# Mutating a minibinder against L-threonylcarbamoyladenylate synthase

Our target was L-threonylcarbamoyladenylate synthase from Williamsoniiplasma.

Target sequence: MLTKEQIAKAVANLKDNKIIILPTDTIYGLSSIVNITNKIRINELKKADKNKELITLFSKYKQLKNVVKIDKEIKKFIKTHQNTTIILKTQNGTIALRRPKRKDLNKIINQVGLIYSTSVNTHGAAPLFSQFELKTFHKTVNLYFDREYNATPSRIFDWENKVWVR

Starting binder: SLKDIKDPELRRELREELERMLSVVIRMLRILEREIEKTGSEEVKEAHRNLVEVRWRIMMMIQDLQ

Computed backbone of the complex, before any changes:
């Protein structure tokens, strides 16, 4: 678990529109507040296509009010499927959503709103896990570290087509 | 594919061996990290990156057997 001081610093940096590294309920993630500029910045940092879709983390359904419609069945799916990202249709395309099962991360999301999260790696490379690896990923990206997690990325379910992508 | 192996005993046995391999690779990574901190060697940094890839592939194989 992150300390209260780490949570406060992470919140301040996210509100200042910075990209940071956070622990999640799966693997460590490159994170920022959700906007078009930050999507491009994260993808460029990873040497990926600037338009590549990123997973969006939320803590409370009210944060999704003007983003995507969440009906009873979608809520039940999210509640019953841990470590799972759901892809939903929006007015302008799709969104990949995950509700983390991690109290410290949810405290951050509650204070800043929706955040992006993607693995800490350049595109095509293996994700990074250790403090050494994460700390040395990029000079200007602050790391908030509690412990090493040897977990795999979330599963992905396409709600519209009712198929597991991974 | 390891996902296609259906025998539960075989899946468990392979998973146990992969977990042993994972432990070895993690220890090797820590050895290389100490050396990078001492010398900053670019050759050791490259070896470390290669073993990070190996670690990931082993982790994916383990997941395929769960």
């Amino acid at each position: 678990m992150l300390t209260k001081e780490q949570i406060a610093k992470a919140v301040a940096n996210l509100k200042d529109n910075k990209i940071i590294i956070l622990p999640t309920d799966t693997i460590y993630g490159l994170s920022s507040i959700v906007n078009i500029t930050n999507k491009i910045r994260i993808n460029e940092l990873k040497k990926a296509d600037k338009n590549k879709e990123l997973i969006t983390l939320f803590s409370k359904y009210k944060q999704l009010k003007n983003v995507v419609k969440i009906d009873k069945e979608i809520k039940k799916f999210i509640k019953t499927h841990q470590n799972t990202t759901i892809i939903l249709k929006t007015q302008n395309g799709t969104i990949a959503l995950r509700r983390p099962k991690r109290k410290d991360l949810n405290k951050i999301i509650n204070q800043v709103g929706l955040i992006y999260s993607t693995s800490v790696n350049t595109h095509g490379a293996a994700p990074l896990f250790s403090q050494f690896e994460l700390k040395t990923f990029h000079k200007t990206v602050n790391l908030y570290f509690d412990r090493e997690y040897n977990a795999t990325p979330s599963r992905i379910f396409d709600w519209e087509n009712k198929v597991w992508v991974r | 594919s390891l996902k296609d192996i259906k025998d539960p005993e075989l899946r468990r046995e392979l998973r146990e061996e992969l977990e042993r391999m994972l432990s070895v690779v993690i220890r090797m990574l820590r050895i290389l990290e100490r050396e990078i901190e001492k010398t900053g060697s670019e050759e050791v940094k490259e070896a470390h990156r290669n073993l990070v890839e190996v670690r990931w592939r082993i982790m994916m194989m383990i997941q395929d057997l769960q």

All structures and binding outcomes here were estimated by computation, and none was measured.

## Met59 to Gln

Predicted binding after the binder mutation Met59 to Gln was weaker than for the starting design, which remained our template, the best design so far. On the binder's second helix, methionine had touched target Phe129 and Asn150. Glutamine kept only Phe129, and binder Trp56 lost that ring, suggesting that a polar amide suited this spot poorly.

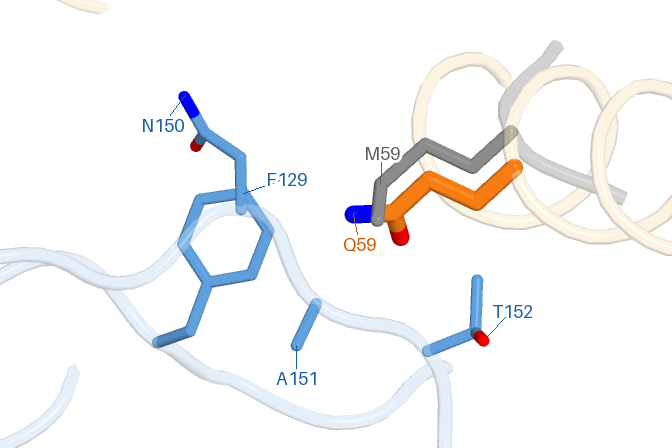
Met59 to Gln, with the old side chain gray, the new one orange, and target Phe129, Asn150, Ala151 and Thr152 blue. Only one of the repeated predictions is pictured each time, with dashes for its possible hydrogen bonds; some don't hold up in repeat predictions, and the text doesn't count them.

## His48 to Arg

The His48 to Arg design seemed, in the prediction, to bind far less strongly than the template. This second-helix histidine had rested against target Phe132 and Glu133. With arginine, the binder could not be placed reliably, so perhaps a compact ring fitted better.

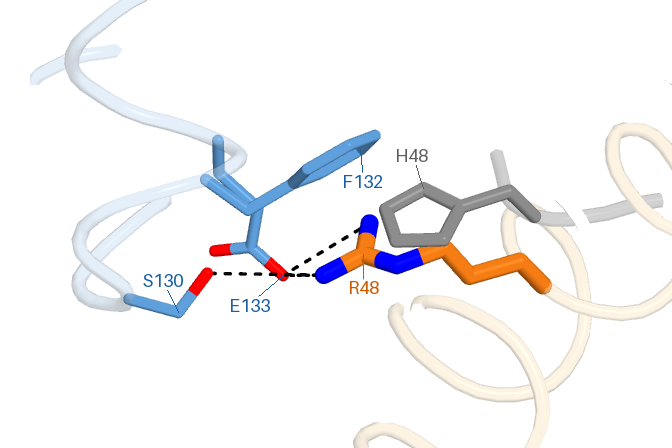
His48 to Arg beside target Ser130, Phe132 and Glu133.

## Arg30 to His and Lys38 to Ala

In the modelled complex, Arg30 to His with Lys38 to Ala enhanced affinity, and this design became the template. On the first helix, position 30 traded a salt bridge with target Glu148 for a hydrogen bond, while position 38 had no steady contact before or after. Binder Ile26 gained packing against target Asn150, and binder Gln63 lost its hydrogen bond to target Thr152. Neither mutation could be credited alone.

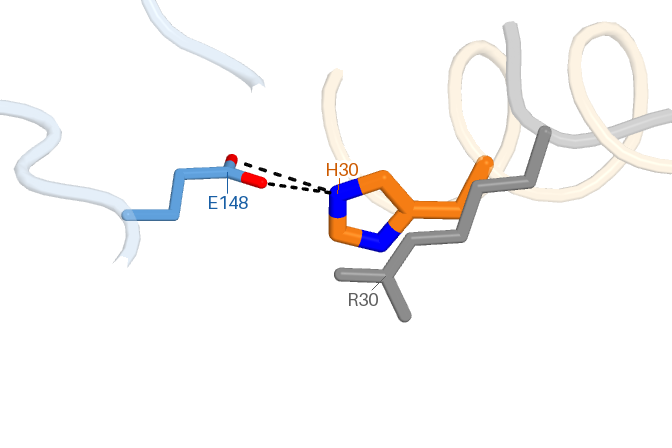
Arg30 to His beside target Glu148.

## His30 to Lys and Gln63 to Arg

With His30 to Lys and Gln63 to Arg on the binder, computed affinity decreased relative to the template. Lysine formed a salt bridge with target Glu148, and arginine, on the second helix, still touched target Thr152. However, binder Ile26 lost target Asn150, which may have outweighed the new charge pair.

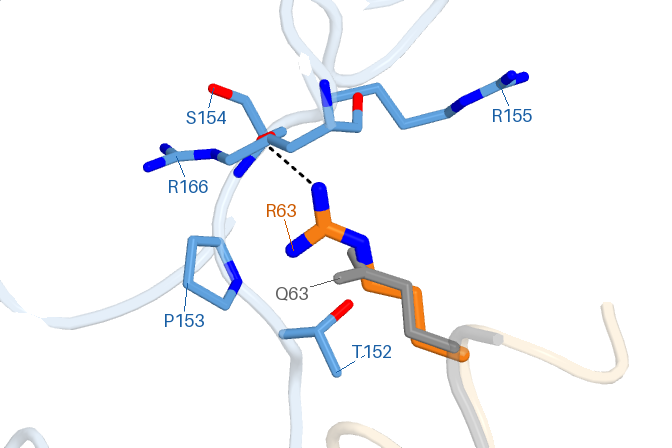
Gln63 to Arg near target Thr152, Pro153, Arg155 and Arg166.

## Met59 to Leu

For this binder, Met59 to Leu was predicted to help binding, and it entered the template. Leucine kept target Phe129 and exchanged Asn150 for Ala151 and Thr152. Taken with the glutamine result, this suggested a preference for a nonpolar side chain, with branched leucine perhaps fitting more snugly than flexible methionine.

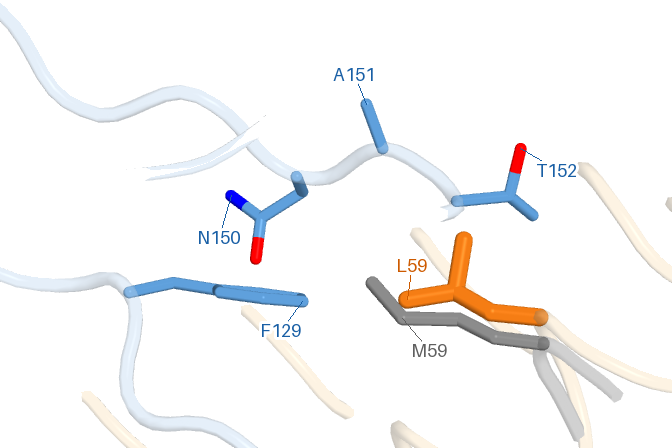
Met59 to Leu among target Phe129, Asn150, Ala151 and Thr152.

## Glu53 to Gln and Arg55 to Asn

Here's what Glu53 to Gln with Arg55 to Asn did: it sharply lowered predicted affinity, leaving no dependable binding arrangement. From the second helix, Glu53 had hydrogen-bonded to the backbone of target Ala126. Arg55 had bonded to the target's Pro127 backbone, lain against Phe129 and formed a salt bridge with Glu133. Short, neutral asparagine probably could not do all that, although either mutation might have contributed.

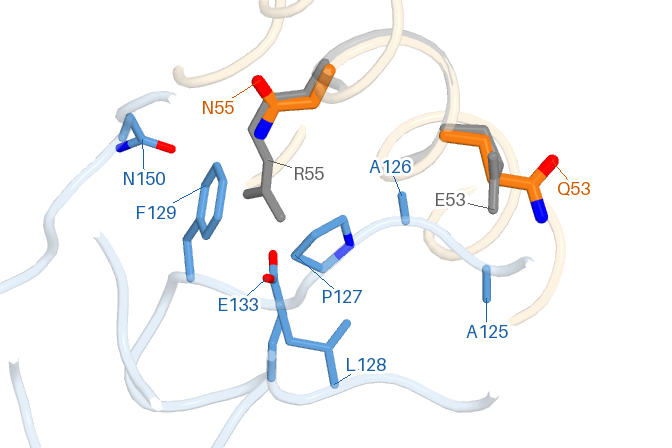
Glu53 to Gln and Arg55 to Asn, overlaid on the template's pose, near target Ala126, Pro127, Phe129 and Glu133.

## His30 to Arg and Val52 to Leu

Binding after His30 to Arg and Val52 to Leu was predicted to be much weaker than the template's. Arginine restored the salt bridge to target Glu148. On the second helix, valine had only grazed target Ala126, Pro127, Leu128 and Glu133, whereas leucine pressed against Glu133. Its bulk may have shifted the interface: among other rearrangements, binder Glu33 lost its hydrogen bond to target Ser130, and binder His48 lost target Glu133.

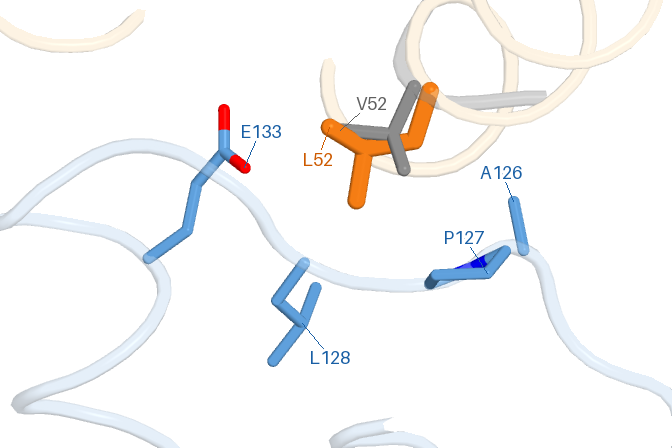
Val52 to Leu near target Ala126, Pro127, Leu128 and Glu133.

## Trp56 to Ile

The Trp56 to Ile design appeared, as modelled, to bind far less strongly than the template, and its placement was uncertain. From the second helix, tryptophan had spanned target loop residues Ala126, Pro127, Phe129 and Pro153. Isoleucine, though hydrophobic, presumably could not cover the same area as the broad indole ring.

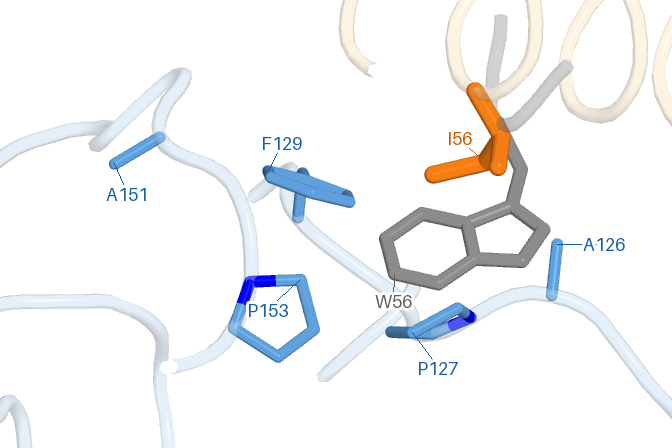
Trp56 to Ile among target Ala126, Pro127, Phe129 and Pro153.

## His30 to Lys and Gln63 to Arg, alongside Leu59

On the template now carrying Leu59, His30 to Lys with Gln63 to Arg greatly reduced predicted affinity. Lysine again paired with target Glu148, while Arg63 kept target Thr152 but approached target Arg166, a possible source of repulsion. Binder Ile26, Arg55 and Leu59 also lost their respective contacts with target Asn150, Pro127 and Ala151.

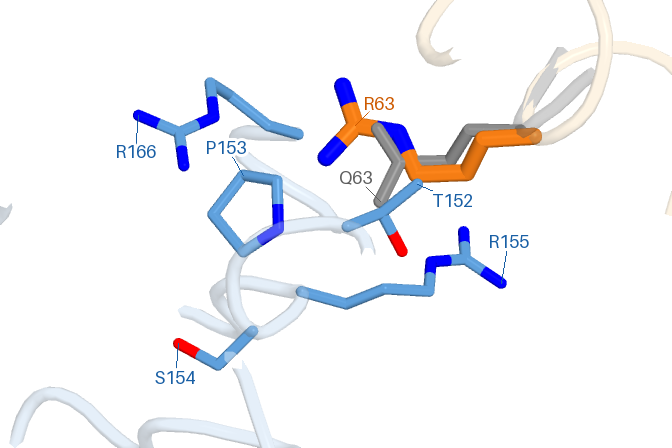
Gln63 to Arg beside target Thr152, Pro153, Arg155 and Arg166.

## Ile26 to Met

With Ile26 to Met on the binder's first helix, computed affinity fell far below the template's. Methionine kept target Asn150 and added Glu148, and further packing appeared elsewhere, although binder Leu59 lost target Ala151. These contacts did not readily explain so large a drop.

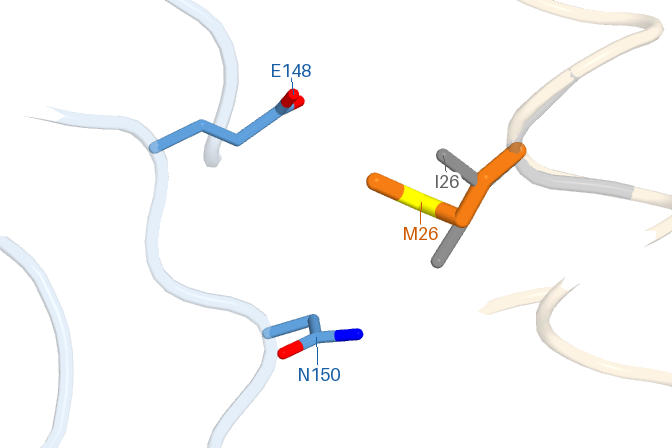
Ile26 to Met beside target Glu148 and Asn150.

## Glu37 to Met and Glu43 to Arg

Together, Glu37 to Met and Glu43 to Arg helped predicted binding, and both joined the template. On the first helix, methionine lay against target Phe132 as glutamate had, plausibly giving the ring a more hydrophobic partner. Position 43, on the second helix, made no steady contact either way. The pair also made the binder's net charge more positive, so the source of the gain stayed open.

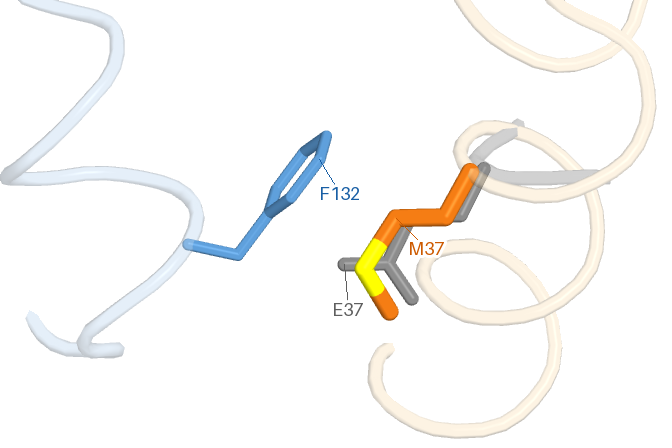
Glu37 to Met beside target Phe132.

## Ile26 to Tyr and Arg55 to Tyr

Here's what Ile26 to Tyr with Arg55 to Tyr did: it greatly lowered expected affinity, and no convincing complex emerged. Isoleucine had touched target Asn150, and arginine had engaged target Pro127, Phe129 and Glu133. Crowding at the first site or lost charge at the second could have been responsible.

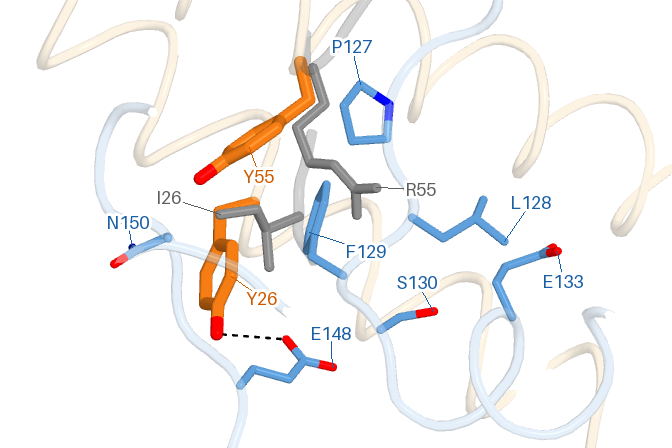
Ile26 to Tyr and Arg55 to Tyr near target Pro127, Phe129, Glu133 and Asn150.

## Glu33 to Asn and Trp56 to Met

Modelled binding after Glu33 to Asn and Trp56 to Met was far weaker than the template's, with the binder's position unresolved. From the first helix, Glu33 had hydrogen-bonded to target Ser130 and touched Phe132, while binder Trp56 had bridged the target's loops. Both replacements were smaller and may have lacked the reach.

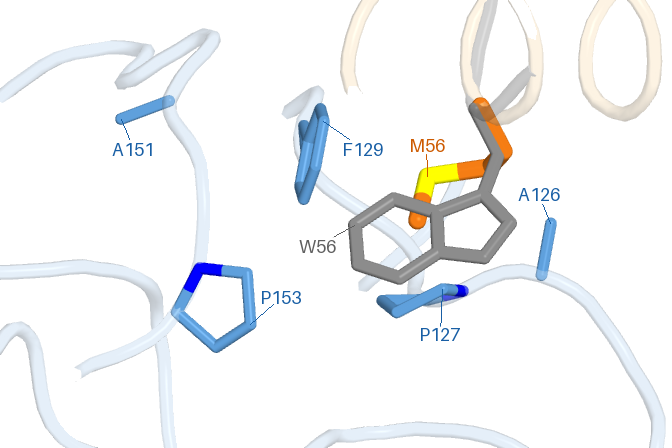
Trp56 to Met, overlaid on the template's pose, among target Ala126, Pro127, Phe129 and Pro153.

## Arg55 to Trp

The Arg55 to Trp design seemed, by computation, to bind much less strongly than the template, and it had no reliable orientation. Tryptophan could in principle lie against target Phe129 as arginine had, but it offered no positive charge for target Glu133, a likely cost.

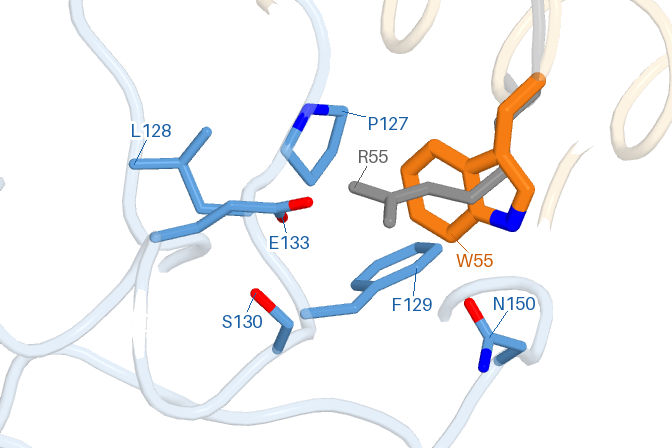
Arg55 to Trp, overlaid on the template's pose, near target Pro127, Phe129 and Glu133.

## His48 to Arg and Gln63 to His

In the predicted complex, His48 to Arg with Gln63 to His strongly reduced affinity. Arg48 formed a salt bridge with target Glu133 but gave up histidine's packing there and on Phe132. His63 kept target Thr152 and added Arg155, while binder Arg55 lost its bond to target Pro127. Having fared badly alone, Arg48 was the likelier cause.

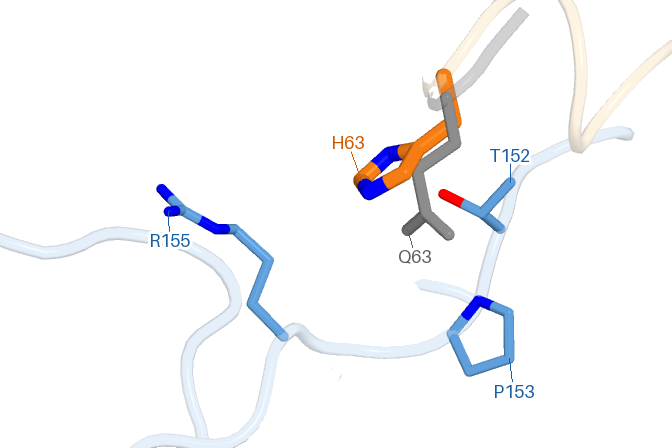
Gln63 to His beside target Thr152, Pro153 and Arg155.

## Glu33 to Arg

With Glu33 to Arg on the binder, predicted affinity decreased steeply relative to the template. Glutamate had sat near the like-charged target Glu133, so a charge reversal might have looked attractive, yet it gave no trustworthy placement. Glutamate's hydrogen bond to target Ser130 and its fit against Phe132 apparently mattered more.

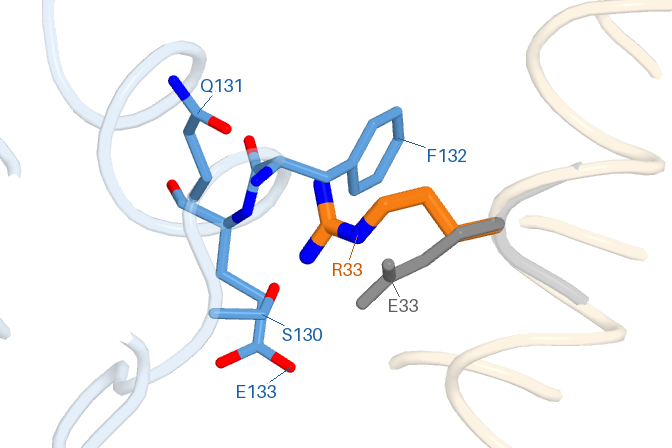
Glu33 to Arg, overlaid on the template's pose, near target Ser130, Phe132 and Glu133.

## Glu33 to Asp and Ile36 to Ala

For this binder, Glu33 to Asp with Ile36 to Ala severely hindered modelled binding. Aspartate kept the charge but only brushed target Ser130. Both shortened first-helix side chains lost target Phe132, as did binder Met37 and His48. New contacts elsewhere seemingly could not make up for uncovering that ring.

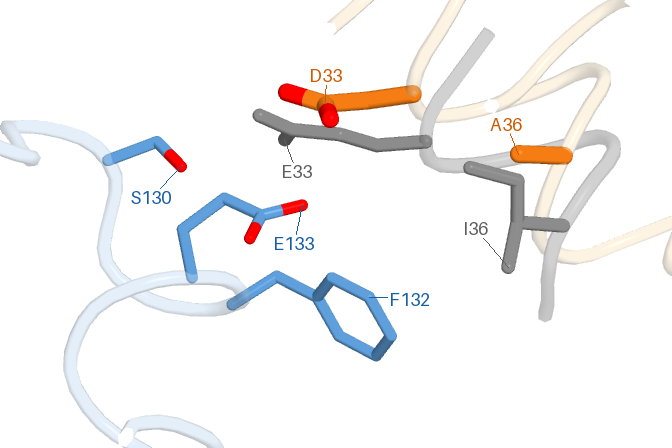
Glu33 to Asp and Ile36 to Ala near target Ser130, Phe132 and Glu133.

## Leu29 to Arg and Glu33 to Phe

Here's what Leu29 to Arg with Glu33 to Phe did: it took computed affinity far below the template's and left the complex ill-defined. On the first helix, leucine had only skimmed target Glu133. Phenylalanine could not reproduce glutamate's hydrogen bond to target Ser130, which may have contributed.

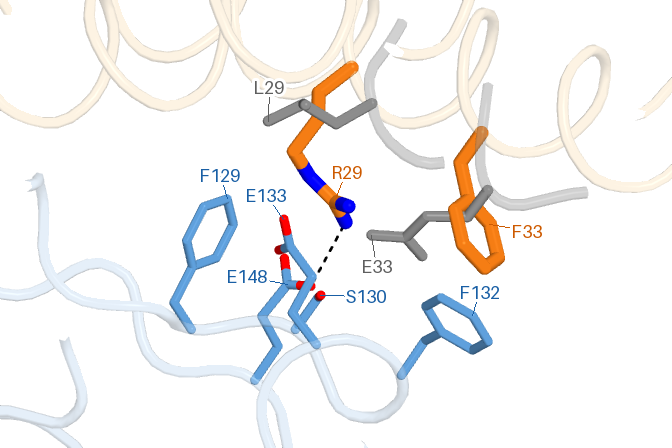
Leu29 to Arg and Glu33 to Phe near target Phe129, Ser130, Phe132 and Glu133.

## Arg55 to Tyr

Binding after Arg55 to Tyr alone was predicted to be far weaker than the template's, with no credible docking geometry. As with tryptophan, an aromatic ring apparently could not replace arginine's salt bridge to target Glu133 and hydrogen bond to the target's Pro127 backbone.

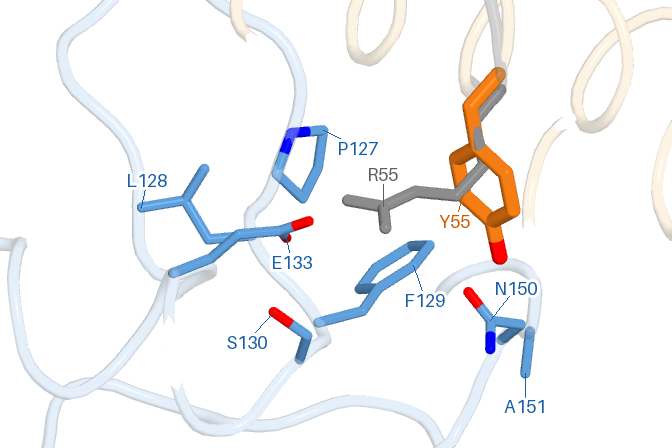
Arg55 to Tyr, overlaid on the template's pose, near target Pro127, Phe129 and Glu133.

## What this target wanted from a binder

The best design combined Arg30 to His, Glu37 to Met, Lys38 to Ala, Glu43 to Arg and Met59 to Leu. It was predicted to bind far better than the starting design, through a confidently modelled interface.

Final binder: SLKDIKDPELRRELREELERMLSVVIRMLHILEREIMATGSERVKEAHRNLVEVRWRILMMIQDLQ

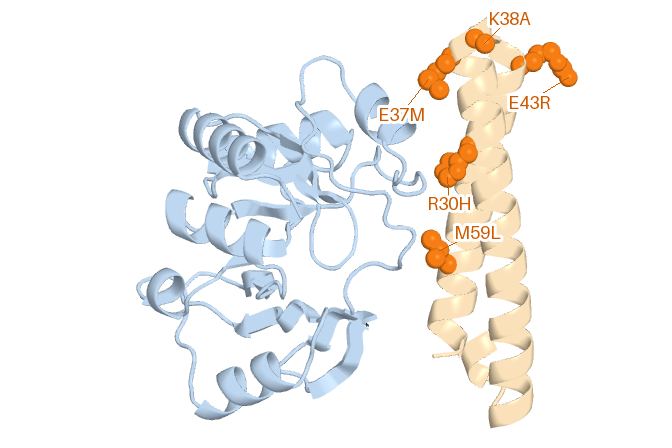
The final complex, with the target pale blue, the binder pale orange and the mutated side chains as orange spheres.

On the binder's second helix, the predictions favored a broad tryptophan at 56 and a nonpolar leucine at 59 around target Phe129, with arginine at 55 reaching target Glu133. Around target Phe132, they favored a binder with histidine at 48, hydrophobic side chains at 36 and 37, and a glutamate at 33 long enough to hydrogen-bond to target Ser130. Binder Ile26, His30, Glu53 and Gln63 completed the interface, although positions 30, 36, 37, 53 and 63 were only ever mutated in pairs.

The predictions argued against shrinking binder Trp56, neutralizing Arg55, replacing Glu33 or Ile26, and putting a polar amide at 59. They also discouraged trading packing for charge pairs, since every design that gained a salt bridge lost other contacts and fared worse.